The target is a carboxymuconolactone decarboxylase from Chryseobacterium. Its binding site is a mostly helical surface near the N-terminus, flanked by loops, and the binder is a 67-residue minibinder.

Target sequence: MSQRINAFAMGNKSVNALHTMGYHVENSSIDNSFLELLYFRVSQMNGCAFCLDMHSKQLRAKGETEQRIFLISAWRECSFYTAKEKAGLLWAEQLTALNGKEIAEEIYQEVSSQFSETEMVDLTMAIIAINSYNRVNIAFGAEVGSYQVPEKN

Starting binder: MKIVDEKFFGLGEVDTDDEEDVNIFKYFAKFFLISVGVGNDPSDYDSEEEIQELYDLVIEKYLEENK

Structure prediction before any mutation:
């Protein structure tokens, strides 16, 4: 699919506000390695090919295992994610696929049992941020495969 | 030193001696450079002169992209 508009190259003020939110999320109470894992899973759910390419490469560069990356869509069946990671993945799935439905109290209590109130807000904003980036890239047909992890020289 | 960015990022003044100002600027630059296919990594730019070089690169590429 050809790229439509290069929304991130225009100096758009609303995109810049999204970047400001993204910066604060990445400097919040949520661990950055965990954020990257969540970013990958949400991108997978939304089918954002550009984001999947970028986040999978970033995860591999940071030493994330192939097993944890390849099996994340089936995280419920896997023993190699922590309880906190599974709670975050559950929350990401709930917020990404709302589809006009309420979030069940039982799900909220299960997720919130693993996070402080501050972490719950930061986690929620992180999931919103990646969904927003996914949607911009999907809406405007970001070219896939061009991202390269910067080389250290 | 202060870099004034009123037109592109809307950051106003970026104080190269202020760690948060520099980190926010680098965060913006990262997304922009990725979007235009430039492989430069803002995390490699630390000195006052290097941060100015990063800003100049971003502006150069912005002008090329938005002719």

Nothing here is measured in a lab: the structures and the effect of every swap are computed.

At the outset, the binder's first helix lies along the target from Phe8 to Glu26, a loop reaches target Asn16, and the second helix meets target Ala9 and Met10. Swaps always name binder residues, and each variant is compared with the working design, the best so far.

The first variant combines Y27W and Y62W, which on this prediction would leave binding unchanged. In the first helix, Trp27 covers the same target residues as the tyrosine (His19, Gly22, Tyr23 and Glu26), trading hydrogen bonds to Gly22 and Glu26 for one to the His19 backbone. In the second, Trp62 only grazes target Met10. Neither swap is kept.

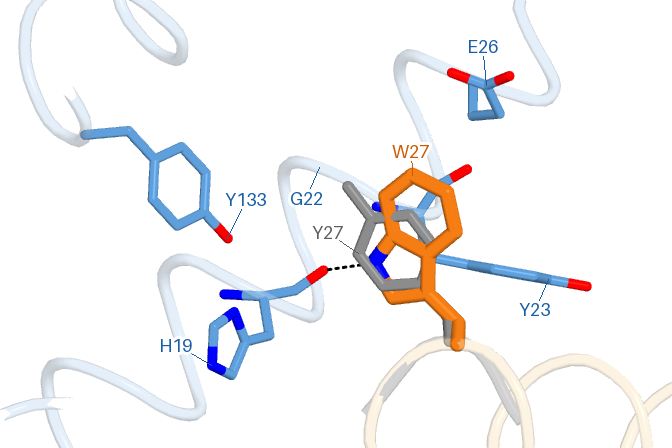
Y27W beside target His19, Gly22, Tyr23 and Glu26, with the old side chain gray, the new one orange and target residues blue. The close-ups each come from a single predicted structure, whose polar contacts are dashed; the text counts only contacts that most of the models share.

Modelling places F28Y level with the working design. The added hydroxyl lets this first-helix ring hydrogen-bond to target Thr20 and the Asn16 backbone. Such bonds may merely replace bonds to water, and Phe28 stays.

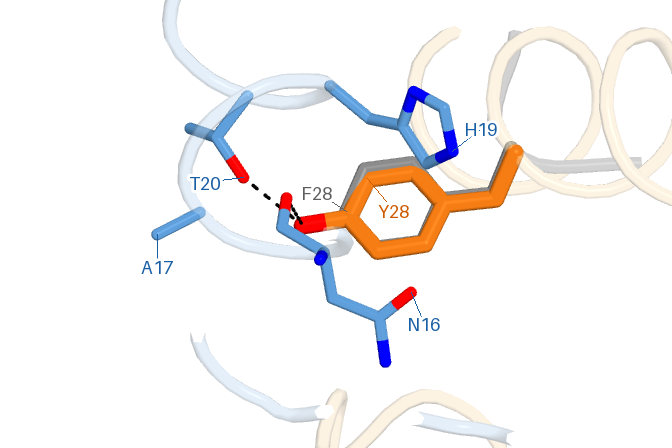
F28Y with target Asn16, Ala17, His19 and Thr20.

With I34Y and S35A together, predicted binding improves. Late in the first helix, Tyr34 leaves the isoleucine's partner, target Tyr147, to touch Phe50 and hydrogen-bond to Ser146. Ala35 keeps the serine's contacts with target Asn6 and Phe8 and adds Ala9, nonpolar company that plausibly suits a methyl group. The credit cannot be divided, and both enter the working design.

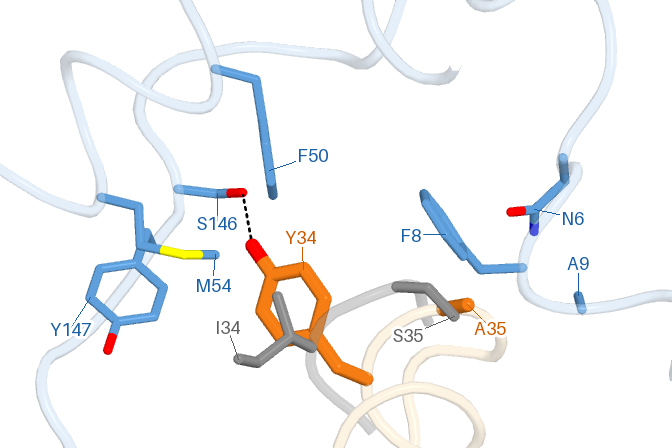
I34Y and S35A with target Asn6, Phe8, Ala9, Phe50, Ser146 and Tyr147.

Following F28V, the binder is expected to bind more strongly. Phenylalanine at this stage rests only against target Asn16, whereas valine reaches His19 too. A compact side chain may let the helix seat better, although Tyr34 loses its contacts with target Phe50 and Ser146. Val28 is carried forward.

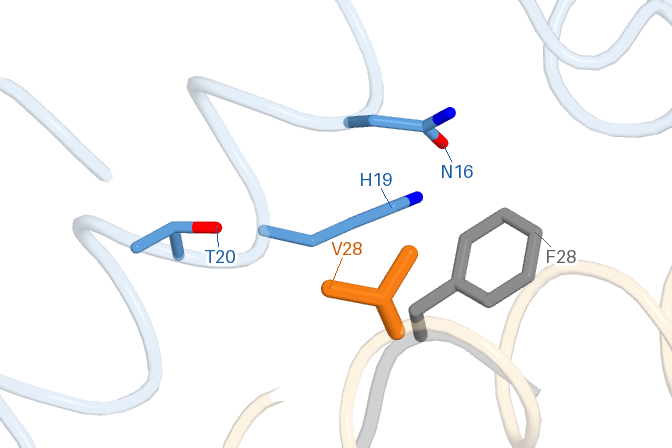
F28V with target Asn16, His19 and Thr20.

On this prediction, F9M would make no difference. In the binder's loop, Phe9 lies against target Gly11 and Asn16 and makes a backbone hydrogen bond to the latter, while methionine only brushes Asn16. The ring seems dispensable, but the working design retains it.

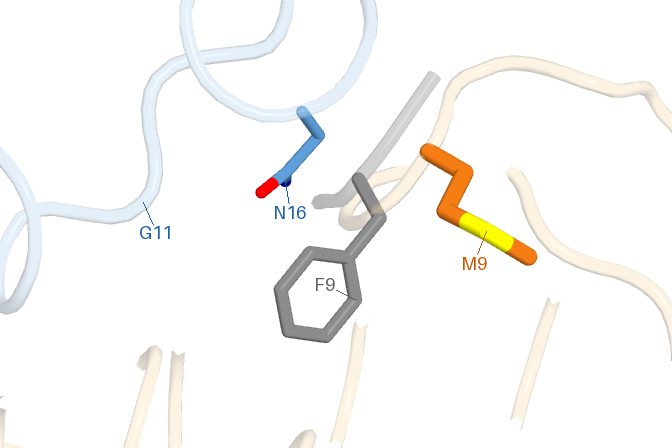
F9M with target Gly11 and Asn16.

The pair F9N and Y27V falls far below the working design in predicted binding. Asn9 loses target Gly11 and Asn16. Val27 holds on to target Tyr23 alone, giving up His19, Gly22 and Glu26. Either loss could contribute, and both swaps are dropped.

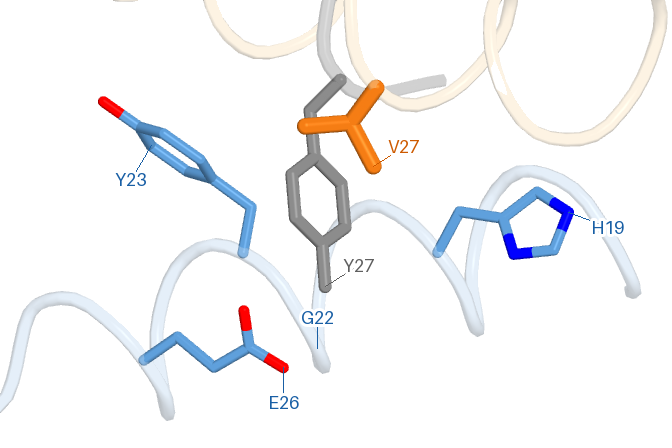
Y27V with target His19, Gly22, Tyr23 and Glu26.

Modelled binding worsens with F9M and N66M, so neither is kept. Met9 preserves the backbone bond to target Asn16. Near the binder's C-terminus, Met66 loses the asparagine's hydrogen bond to the target's Met10 backbone and finds no lasting partner. Since F9M alone is neutral, suspicion falls on position 66.

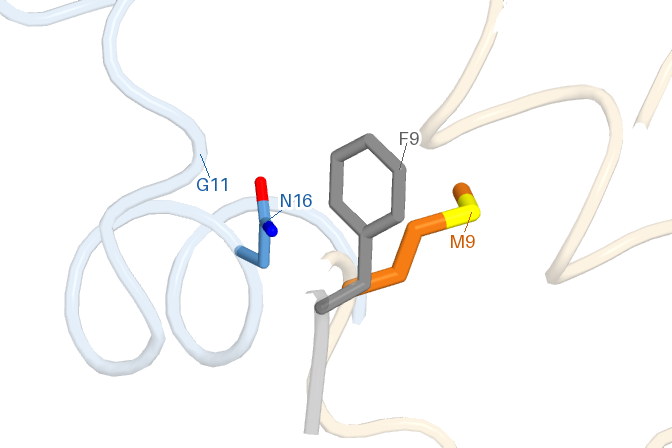
F9M with target Gly11 and Asn16.

Following F8V and D41A, the binder is predicted to bind more weakly, and both are discarded. These loop positions contribute little directly: residue 8 skims target Gly11 before and after, and residue 41 has no stable contact either way. The cause may be indirect, as binder Asn66 loses its bond to target Met10.

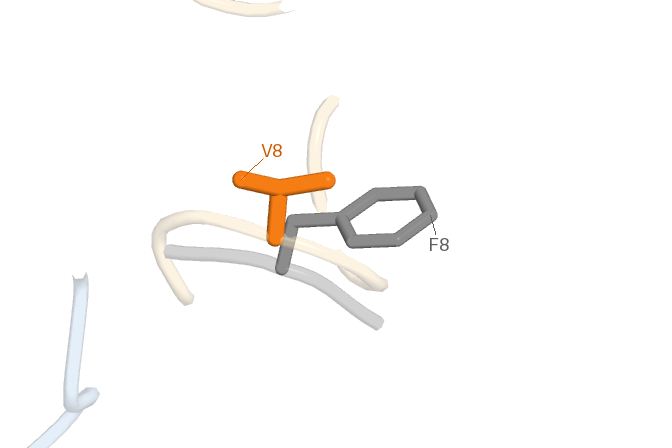
F8V, with no target residue close enough to be drawn.

On this prediction, F31K would strengthen binding. Both side chains rest against target His19 from the first helix, so the contacts do not explain the gain. Perhaps lysine's long stem supplies the packing while its charged tip stays in water. Lys31 joins the working design.

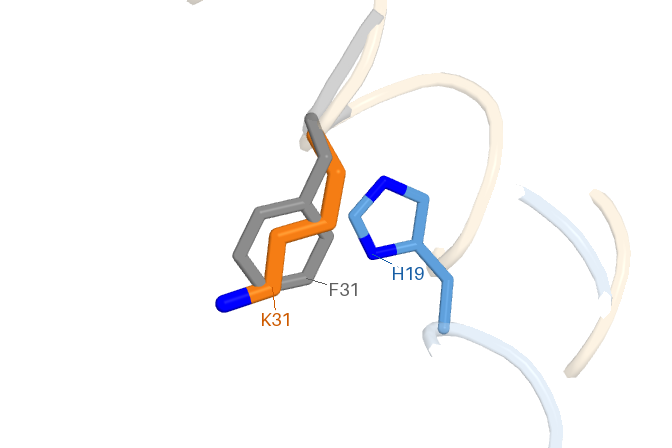
F31K with target His19.

Modelling puts Y27D far below the working design. Tyrosine spans four target residues and hydrogen-bonds to Glu26, but aspartate hardly reaches even His19 and Tyr23. Besides being short, it brings a negative charge toward a glutamate. Tyr27 stays.

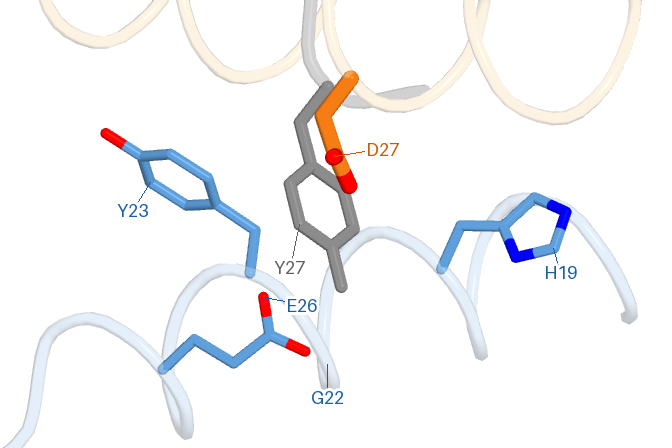
Y27D with target His19, Gly22, Tyr23 and Glu26.

With E20K and N23G, computed binding worsens. Early in the first helix, residue 20 only grazes target Tyr23 and His24 whatever its charge. Gly23 gives up most of the asparagine's packing on target Tyr23, and glycine may also loosen the helix. The pair is set aside.

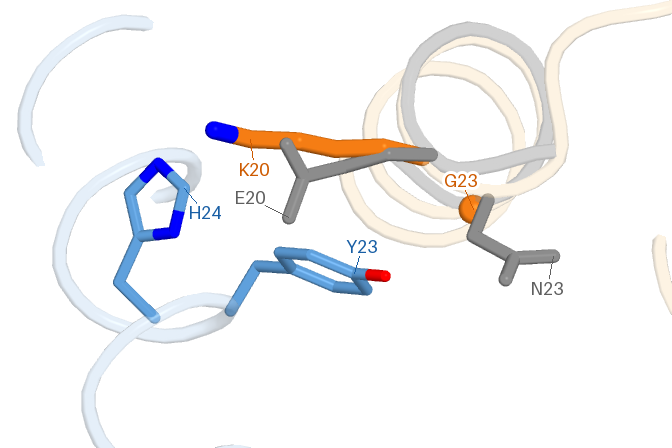
E20K and N23G with target Tyr23 and His24.

Following K31F and Y34I, which restore two starting residues, the binder is expected to bind far more weakly. Residue 31 still meets target His19, and residue 34 meets Tyr147 both before and after, so their contacts offer no explanation. The result agrees with the earlier gain from lysine, but does not isolate position 34. Lys31 and Tyr34 remain.

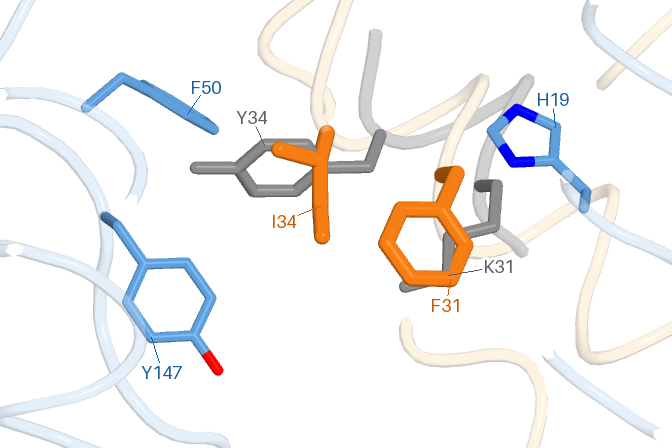
K31F and Y34I with target His19, Phe50 and Tyr147.

On this prediction, V4T with F9L would leave binding about the same. Residue 4, in a strand, makes no lasting target contact in either form. Leu9 replaces the ring's packing on target Asn16 with a backbone hydrogen bond, again suggesting some freedom here. Neither is adopted.

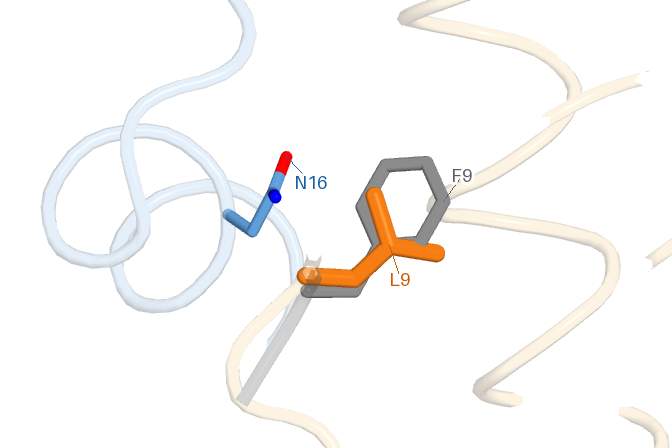
F9L with target Asn16.

The combination of E20L and F32H lands far below the working design in predicted binding. Leu20 gains packing on target Tyr23, while His32, farther along the first helix, keeps target Ala9 but loses Gly11. A smaller, more polar ring may suit that nonpolar patch poorly, though the two effects cannot be separated. Both are dropped.

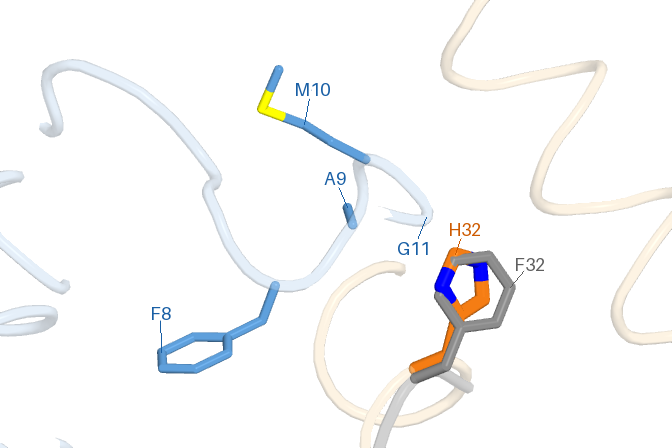
F32H with target Phe8, Ala9, Met10 and Gly11.

Predicted binding worsens sharply with Y27L, which is also dropped. Like valine, leucine touches only target Tyr23, and the hydrogen bond to Glu26 disappears. Hydrophobicity alone is apparently insufficient: of the replacements tried here, only tryptophan preserves tyrosine's broad coverage.

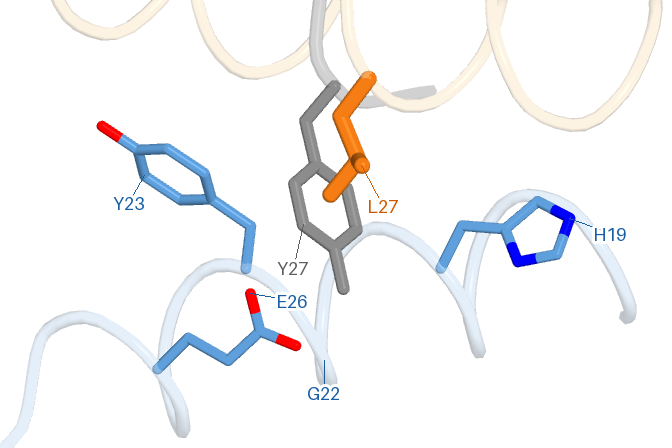
Y27L with target His19, Gly22, Tyr23 and Glu26.

Following E6D and E65Y, the binder is modelled to bind more strongly. In the loop, Asp6 turns a glancing contact with target Lys13 into a backbone hydrogen bond. On the second helix, Tyr65 lies against target Ala9 and Met10, a nonpolar surface that glutamate scarcely reached. Either may be responsible, and both are carried forward.

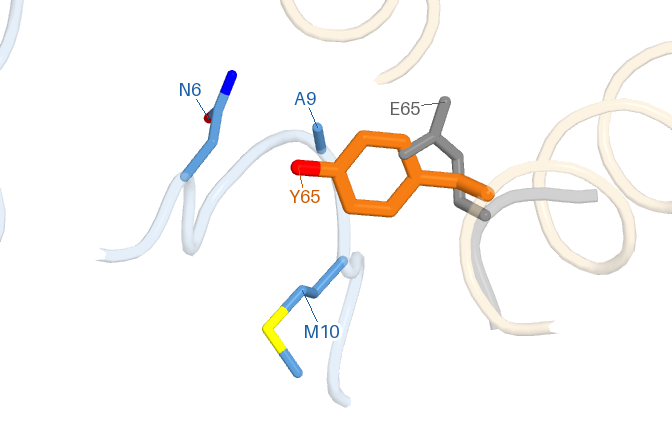
E65Y with target Asn6, Ala9 and Met10.

On this prediction, V28L would weaken binding. Leucine meets the same target Asn16 and His19, but binder Asp6, Phe32 and Tyr65 lose contacts with target Lys13, Gly11 and Met10 respectively. Despite new contacts elsewhere, the extra length may shift the binder unfavorably. Val28 stays.

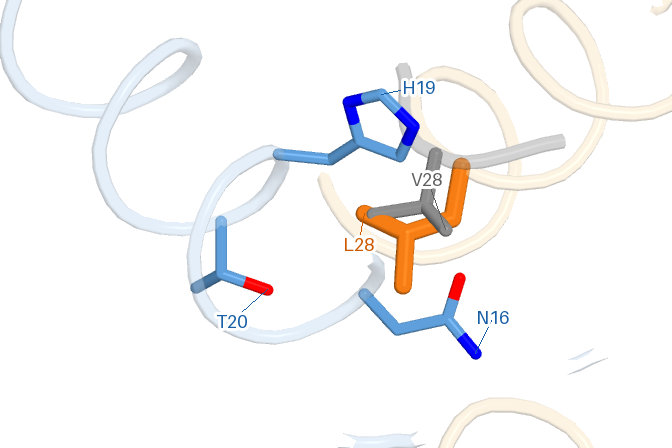
V28L with target Asn16, His19 and Thr20.

The best design overall therefore carries E6D, F28V, F31K, I34Y, S35A and E65Y. It is predicted to bind far better than the starting binder, with a confidently modelled interface.

Final binder: MKIVDDKFFGLGEVDTDDEEDVNIFKYVAKKFLYAVGVGNDPSDYDSEEEIQELYDLVIEKYLEYNK

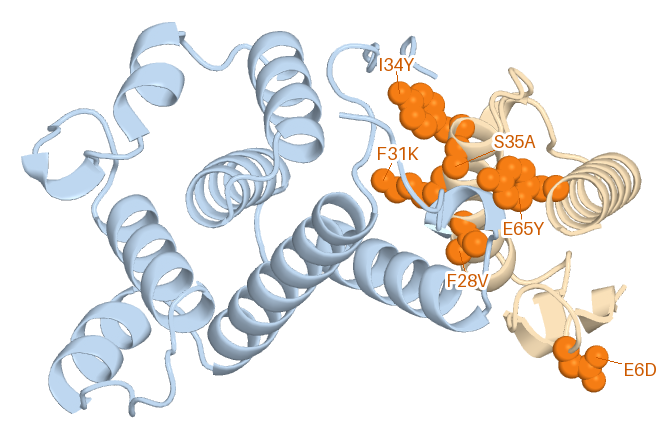
The final complex, with the target pale blue, the binder pale orange and side chains that differ from the start as orange spheres.

For this target, the predictions favor a large aromatic side chain at binder position 27, spanning target His19, Gly22, Tyr23 and Glu26. Beside it they prefer a compact valine at 28 against target Asn16 and His19, and lysine over phenylalanine at 31. Binder Asn23 and Ile24 complete the packing on target Tyr23.

The other main patch, target Phe8 through Gly11, appears to suit nonpolar and aromatic cover from binder Phe32, Ala35, Val36, Tyr62 and Tyr65, with Asn66 supplying a hydrogen bond. The evidence here comes from paired swaps or modelled contacts alone, and the support for binder Asp6 and Tyr34 is likewise shared with other swaps. Binder position 9 tolerates phenylalanine, methionine or leucine.

The clearest things to avoid in these predictions are aliphatic or acidic residues at 27 and side chains bulkier than valine at 28. More tentatively, they discourage glycine at 23, histidine at 32 and methionine at 66.